# Nanobody variants against a Rhodobacterales excisionase family protein

A lone tryptophan ends the sequence of the target, an excisionase family DNA binding protein from Rhodobacterales. It belongs to the site examined here, along with an alanine-rich helix and several charged loop residues.

Target sequence: MPSQINKTSNKPRTLLTVRQVAELDNCSEKTVRRAIAAGLLEALRVGPGGRLLRIDPAAHAAYRQAQNW

Starting nanobody (VHH): QVQLQESGGGLVQPGGSLRLSCAASGFTLSDYVMSWVRQAPEKGLEWVSTISDDTGKGYYKDSVKGRFTVSRDNAKNTLYLQMNSLKPEDAAQYYCARMGPYNSSGNDGYIDLRGQGTQVTVSS

In silico complex, binder last:
Amino acid sequence: MPSQINKTSNKPRTLLTVRQVAELDNCSEKTVRRAIAAGLLEALRVGPGGRLLRIDPAAHAAYRQAQNW
Amino acid sequence: QVQLQESGGGLVQPGGSLRLSCAASGFTLSDYVMSWVRQAPEKGLEWVSTISDDTGKGYYKDSVKGRFTVSRDNAKNTLYLQMNSLKPEDAAQYYCARMGPYNSSGNDGYIDLRGQGTQVTVSS
Repeated sequence: MPSQINKTSNKPRTLLTVRQVAELDNCSEKTVRRAIAAGLLEALRVGPGGRLLRIDPAAHAAYRQAQNW
Repeated sequence: QVQLQESGGGLVQPGGSLRLSCAASGFTLSDYVMSWVRQAPEKGLEWVSTISDDTGKGYYKDSVKGRFTVSRDNAKNTLYLQMNSLKPEDAAQYYCARMGPYNSSGNDGYIDLRGQGTQVTVSS
């Protein structure tokens, strides 16, 4: 599934999926899910029953910066 | 033309407070994920805080959580960092930073613009 990151001003930013974060970070989805479970990467539960995980790009940026600093 | 200008630094005693400002020009602040970073003379750049371009939710390094608050005023195109309960280890040059946009070209949130910084000094 292709990434749907919007690129114009005033556009709402698309929340990231676990797969999209894994692609951005060049790692497995399992690694991303472990980071979420460990509380290192914040994710939102969305959709019916809260089964879907979505990540605010700012949460991803904060996660990356905390890992590299 | 596109720039960030930090201000509000100064000298405070431990336990004191400062409010840093970061004025953006040439672009709309709320279109970007923004961060505060800092650099002490004997250390490299250190991440402090990030604010969501969508929700305005702040994210913080553990050592400043509960003491620092990031916010923005979209009408003034200005980012803020409220720093309370300052400690000597918070002394640094503070920079606001624009994170690269997440777009179809695969941008990944690296810093793509940074200001000149403002100095925070904490002395006992």

All structures and changes in binding were predicted by computation, and none was measured. Residues are numbered sequentially along each chain, without an antibody scheme.

Initially, the binder's Val33, Trp47, Thr50, Tyr59 and Tyr102 lay against the target helix spanning Pro57 to Ala66, while CDR2 made polar contacts with target Arg13, Glu42 and Asp56. Each round altered the best design so far, called the template.

## Round 1: D53L

The predicted effect of D53L in CDR2 was negative. Asp53 had formed a salt bridge with target Arg13, despite lying near the like-charged target Asp56. Losing that bridge may have outweighed any relief from repulsion, but the variant could not be placed reliably.

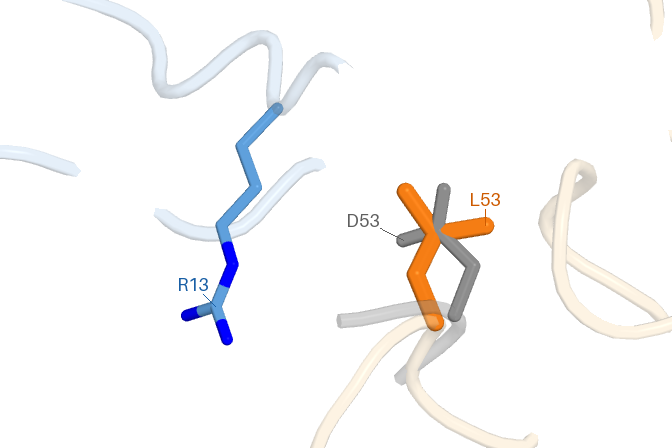
D53L is shown beside target Arg13, with the old side chain gray, the new one orange and the target blue. Throughout, dashed lines are the polar contacts of just the one model drawn; only those that persist from model to model count as bonds in the text.

## Round 2: N103D/D108S/I111A

The CDR3 replacements N103D/D108S/I111A left predicted binding about the same and were not kept. Positions 103 and 111 had no persistent target contact before or after. Asp108 had grazed target Leu24, whereas Ser108 made a backbone hydrogen bond to target Arg64, with no evident net benefit.

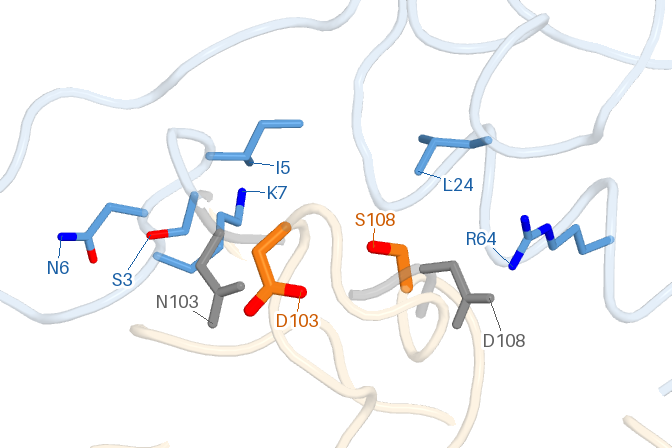
D108S and N103D are shown with target residues including Ile5, Leu24 and Arg64.

## Round 3: T50I

With T50I in CDR2, the modelled interface improved, and the variant became the template. Thr50 had packed on target Ala58 alone, while Ile50 also reached Ala61 and Ala62 in a shifted pose. Alanines leave a shallow, nonpolar face on a helix, which the larger hydrophobic side chain probably covered better.

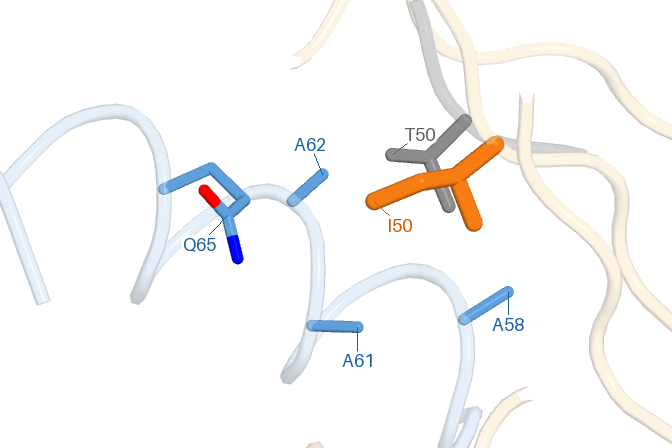
T50I is shown against target Ala58, Ala61, Ala62 and Gln65.

## Round 4: N103Y

N103Y in CDR3 gave stronger predicted binding and was carried forward. Asn103 had only brushed target Leu24, whereas Tyr103 rested on target Gln20. The pose moved, and binder Tyr102 lost a hydrogen bond to the backbone of target Pro57. The broad surface of the new ring may have more than compensated.

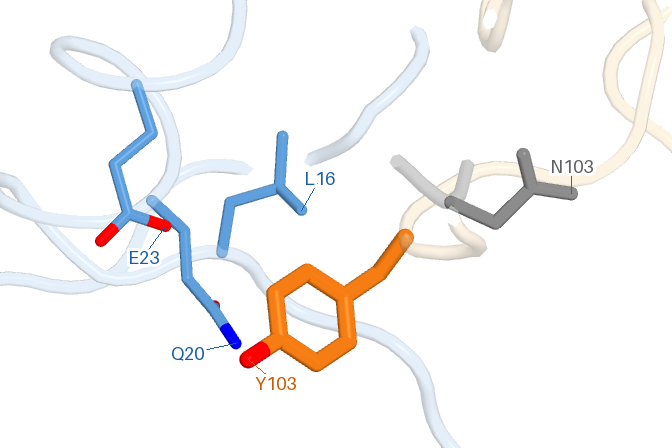
N103Y is shown near target Leu16, Gln20 and Glu23.

## Round 5: S52N

The modelled interface deteriorated sharply with S52N in CDR2. Asn52 kept the serine's hydrogen bond to target Asp56 and added packing there. However, the binder shifted, and its Tyr59 traded a hydrogen bond and packing with target Glu42 for a hydrogen bond to Asp56. The longer side chain seems to have disturbed its neighbours' fit.

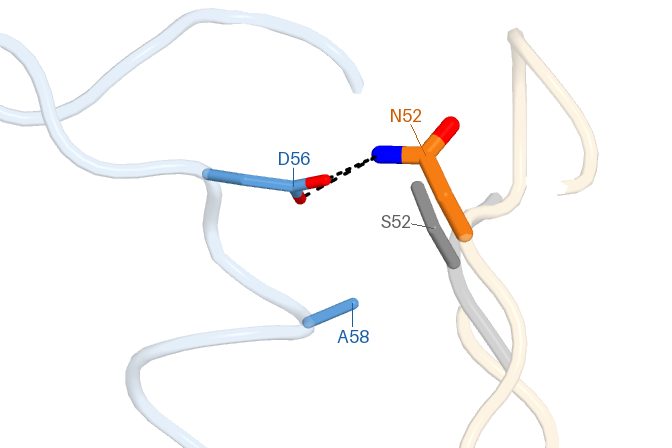
S52N is shown with target Asp56 and Ala58.

## Round 6: K57N

Predicted binding was weaker after K57N in CDR2. Lys57 had formed a salt bridge with target Glu42, while Asn57 found no lasting contact and the pose changed. The short, neutral amide presumably lacked both the reach and the charge to pair with that carboxylate.

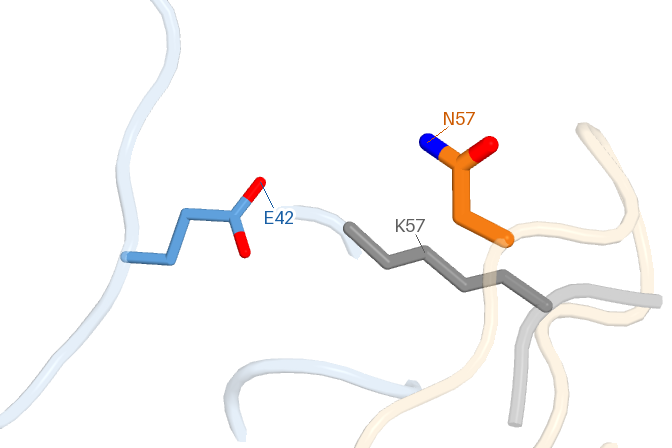
K57N is shown beside target Glu42.

## Round 7: Y59N/Y102V

Y59N/Y102V had a strongly negative predicted effect. In CDR2, Tyr59 had hydrogen-bonded to target Glu42 and packed on it and on Ala58, Ala59 and Ala62. In CDR3, Tyr102 had contacted target Leu16, Leu24, Pro57 and His60, with a hydrogen bond to the histidine. No dependable pose emerged for the variant. Removing two rings probably cost much buried surface, but their shares were not separated.

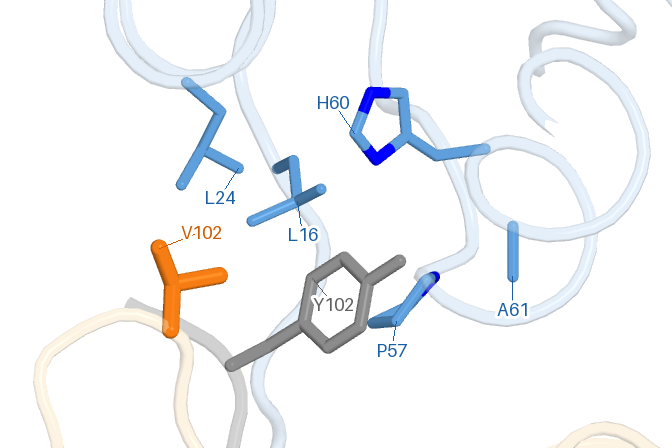
Y102V is laid onto the template's pose, with target Leu16, Leu24, Pro57, His60 and Ala61.

## Round 8: V33P

V33P in CDR1 made predicted binding much weaker. Val33 had sat against target Pro57 and Ala58, whereas Pro33 held no steady contact in the altered pose. Proline restricts the backbone and lacks an amide hydrogen, so it may also have distorted the loop.

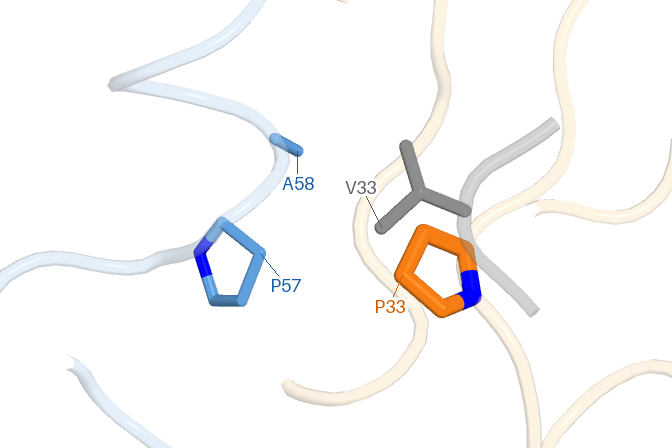
V33P is shown with target Pro57 and Ala58.

## Round 9: D31N/S52R/D108Y

With D31N/S52R/D108Y, the modelled interface deteriorated greatly. In the template, Asp31 of CDR1 had skimmed target Lys11, Ser52 had hydrogen-bonded to target Asp56, and Asp108 had leaned on target Leu24. The variant's placement was too uncertain to assign contacts. Crowding by Arg52 would agree with round 5, although the other replacements may have contributed.

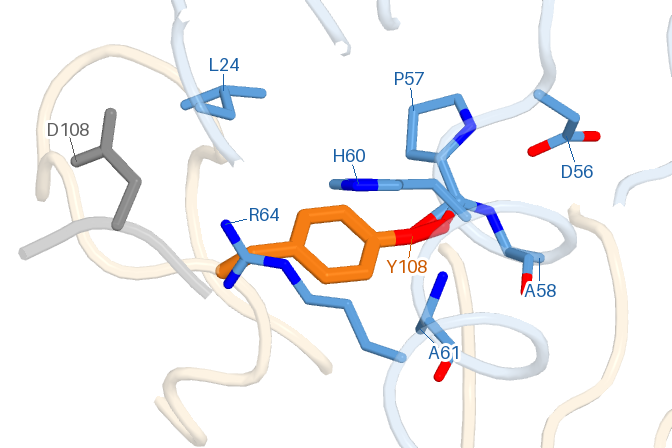
D108Y is shown with target residues including Leu24, His60 and Arg64.

## Round 10: V33D/I51F

Predicted binding was far weaker for V33D/I51F. Val33 had covered target Pro57 and Ala58, and Ile51 of CDR2 had scarcely met that alanine. The variant adopted no trustworthy pose. A charge against this nonpolar patch could have been costly, as could a bulky ring at the base of CDR2.

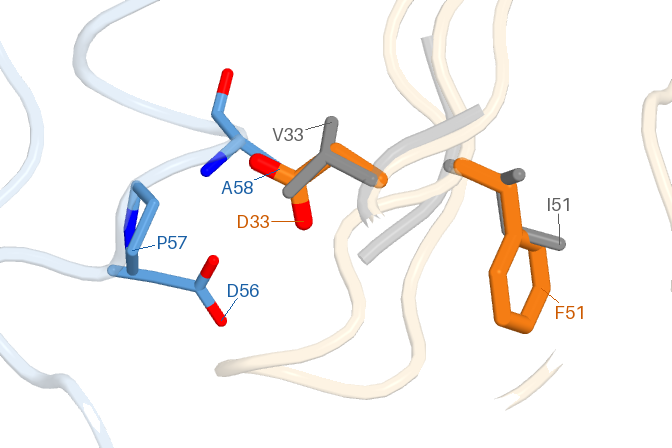
V33D and I51F are laid onto the template's pose, with target Asp56, Pro57 and Ala58.

## Round 11: L29F/V33I

The predicted effect of L29F/V33I in CDR1 was positive, and both replacements entered the template. Ile33 met target Pro57 and Ala58 just as valine had, and position 29 remained without stable target contact. As the pose adjusted, binder Asp54 gained packing on target Arg13, and binder Lys57 on target Glu42. Isoleucine may have filled the space better, or phenylalanine may have reshaped the loop from within.

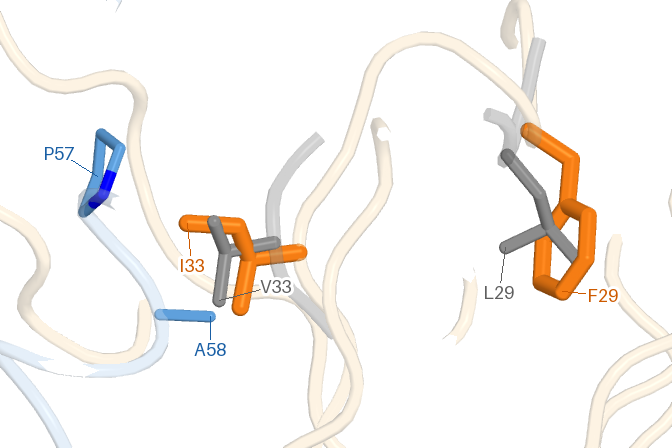
V33I and L29F are shown with target Pro57 and Ala58.

## Round 12: S52N

On the updated template, S52N gave weaker predicted binding, though the loss was smaller than in round 5. Asn52 again retained the hydrogen bond to target Asp56 and packed against it. Binder Tyr59 also engaged that aspartate, and binder Tyr110 reached target Arg64, but binder Asp54 lost its salt bridge and packing with target Arg13. Both tests suggested that extra bulk at position 52 disrupted nearby contacts.

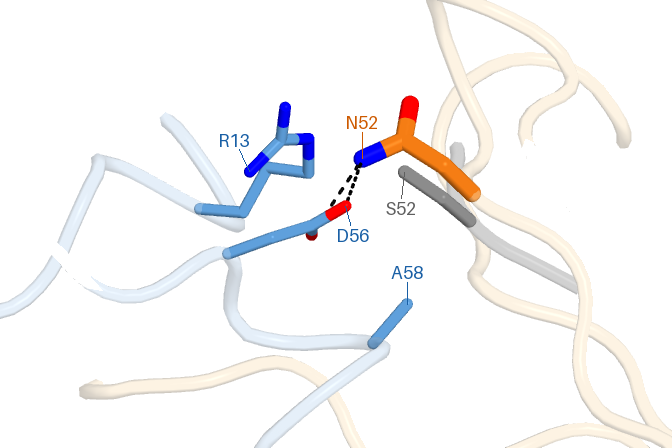
S52N is shown with target Arg13, Asp56 and Ala58.

## Round 13: I50N/D54E

The modelled interface deteriorated markedly with I50N/D54E in CDR2. Asn50 exchanged the isoleucine's packing on three alanines for hydrogen bonds to target Gln65 and the backbone of target Ala58. Glu54 lay on target Thr14 instead of pairing with Arg13. The pose shifted, and target Glu42 lost its packing with binder Lys57 and its hydrogen bond to binder Tyr59. The new polar bonds apparently could not offset these losses.

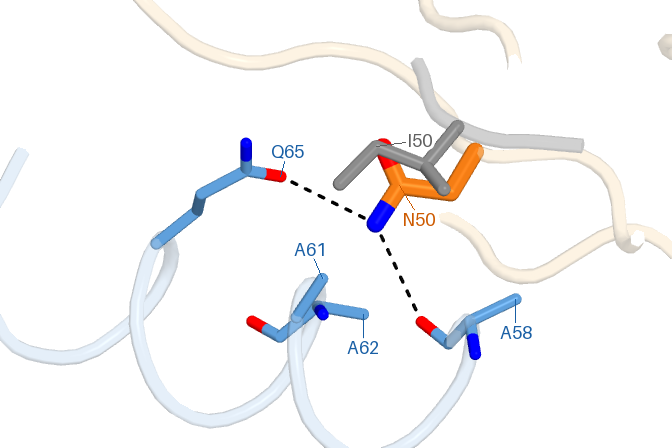
I50N is shown against target Ala58, Ala61, Ala62 and Gln65.

## Round 14: I50T/S52D

I50T/S52D had a large negative predicted effect. Thr50 touched only Ala62 of the three target alanines, and Asp52 replaced a hydrogen bond to target Asp56 with a like charge beside it. Binder Asp54 also lost its salt bridge to target Arg13. Repulsion and poorer alanine coverage probably outweighed the packing gained by binder Trp47, Met99 and Tyr110.

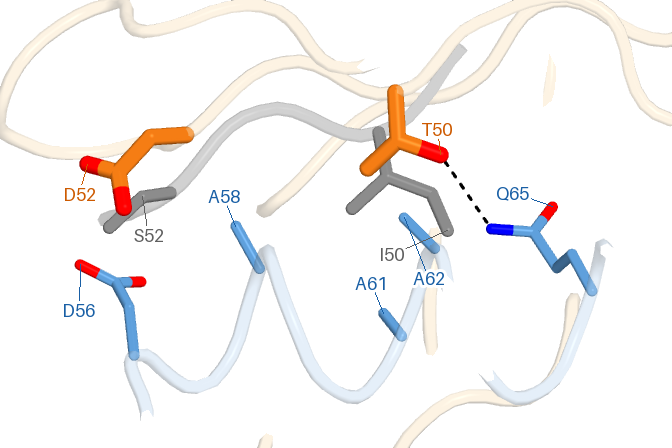
I50T and S52D are shown with target Asp56, Ala58, Ala61, Ala62 and Gln65.

## Round 15: I33V/I50V/D54E

Much weaker predicted binding followed I33V/I50V/D54E. Val33 no longer reached target Pro57, Val50 lost target Ala61, and Glu54 touched target Arg13 without a salt bridge. Target Glu42 lost the same contacts as in round 13. Each replacement was conservative, which suggested that side-chain length mattered as well as chemical class.

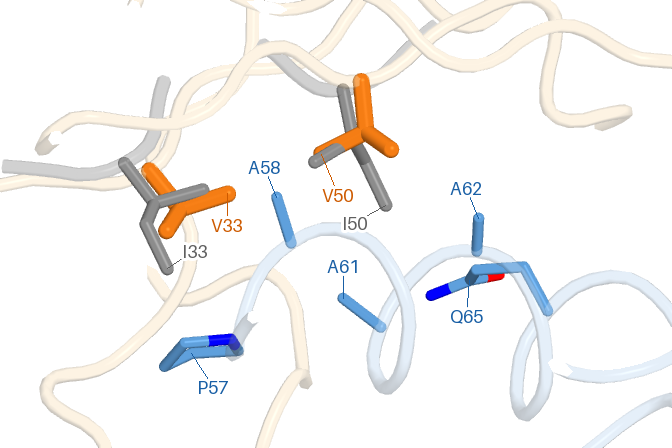
I50V and I33V are shown with target Pro57, Ala58, Ala61, Ala62 and Gln65.

## Round 16: D54N/G106S/D108G

The predicted effect of D54N/G106S/D108G was roughly neutral, so the template stayed. In a shifted pose, Asn54 gave up the salt bridge and only brushed target Arg13, Leu15, Asp56 and Pro57. In CDR3, Ser106 newly grazed target Leu24, while position 108 exchanged packing on that leucine for a backbone hydrogen bond to target Arg64. The bridge was perhaps dispensable, or its loss was offset.

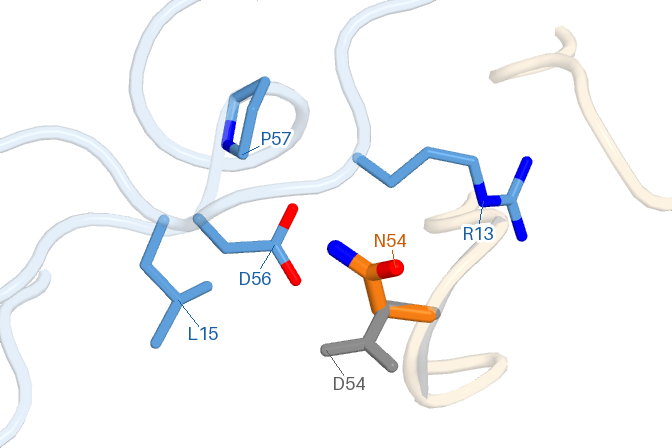
D54N is shown with target Arg13, Leu15, Asp56 and Pro57, with the old binder laid onto the new pose.

## Round 17: D54W/M99V/Y102L

The modelled interface improved with D54W/M99V/Y102L, and all three were kept. Trp54 replaced the salt bridge with packing across target Arg13, Leu15 and Leu44, whose aliphatic surfaces suit a broad ring. In CDR3, Val99 lost the methionine's contact with target Ala61. Leu102 gave up the tyrosine's packing and hydrogen bonds, only skimming target Leu24, Pro57 and Arg64. The pose moved, bringing binder Trp47 onto target Ala66 and binder Tyr110 onto target Gln65. These gains plausibly exceeded the losses, although no replacement was tested alone.

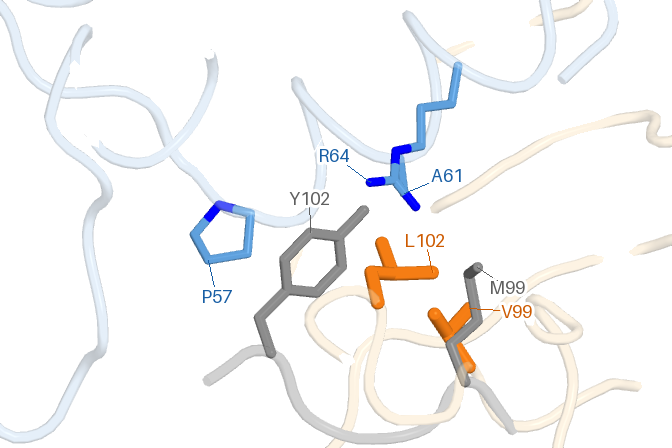
Y102L and M99V are shown with target Pro57, Ala61 and Arg64, with the old binder laid onto the new pose.

## Final design: L29F/V33I/T50I/D54W/M99V/Y102L/N103Y

The round 17 variant ranked highest, with a confidently modelled interface and far stronger predicted binding than the start.

Final sequence: QVQLQESGGGLVQPGGSLRLSCAASGFTFSDYIMSWVRQAPEKGLEWVSIISDWTGKGYYKDSVKGRFTVSRDNAKNTLYLQMNSLKPEDAAQYYCARVGPLYSSGNDGYIDLRGQGTQVTVSS

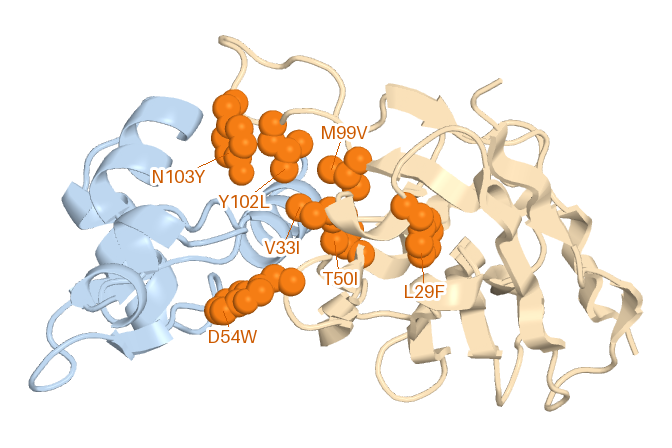
The whole final complex is shown with the target pale blue, the binder pale orange and side chains that differ from the start as orange spheres.

## What the predictions favored

The predictions favored hydrophobic coverage of the target helix. Binder Ile50 spanned target Ala58, Ala61 and Ala62, binder Ile33 met target Pro57 and Ala58, and the rings of binder Trp47 and Tyr59 extended the cover. Around this core, they favored a small hydrogen-bonding Ser52 facing target Asp56, with a positive Lys57 and the Tyr59 hydroxyl facing target Glu42. Aspartate was preferred to leucine at binder position 53, although its salt bridge was absent from the final model.

Aromatic side chains suited the edges. Binder Tyr103, which ended on target Leu24, was favored as a single replacement, and binder Trp54 as part of a combination. The target's terminal Trp69 lay against binder Asn107.

The models disfavored proline at binder position 33, asparagine at 52 and loss of the lysine at 57. Combined replacements also argued, less directly, against smaller or polar residues at 50, a charge at 33 or 52, glutamate at 54 and removal of the ring at 59.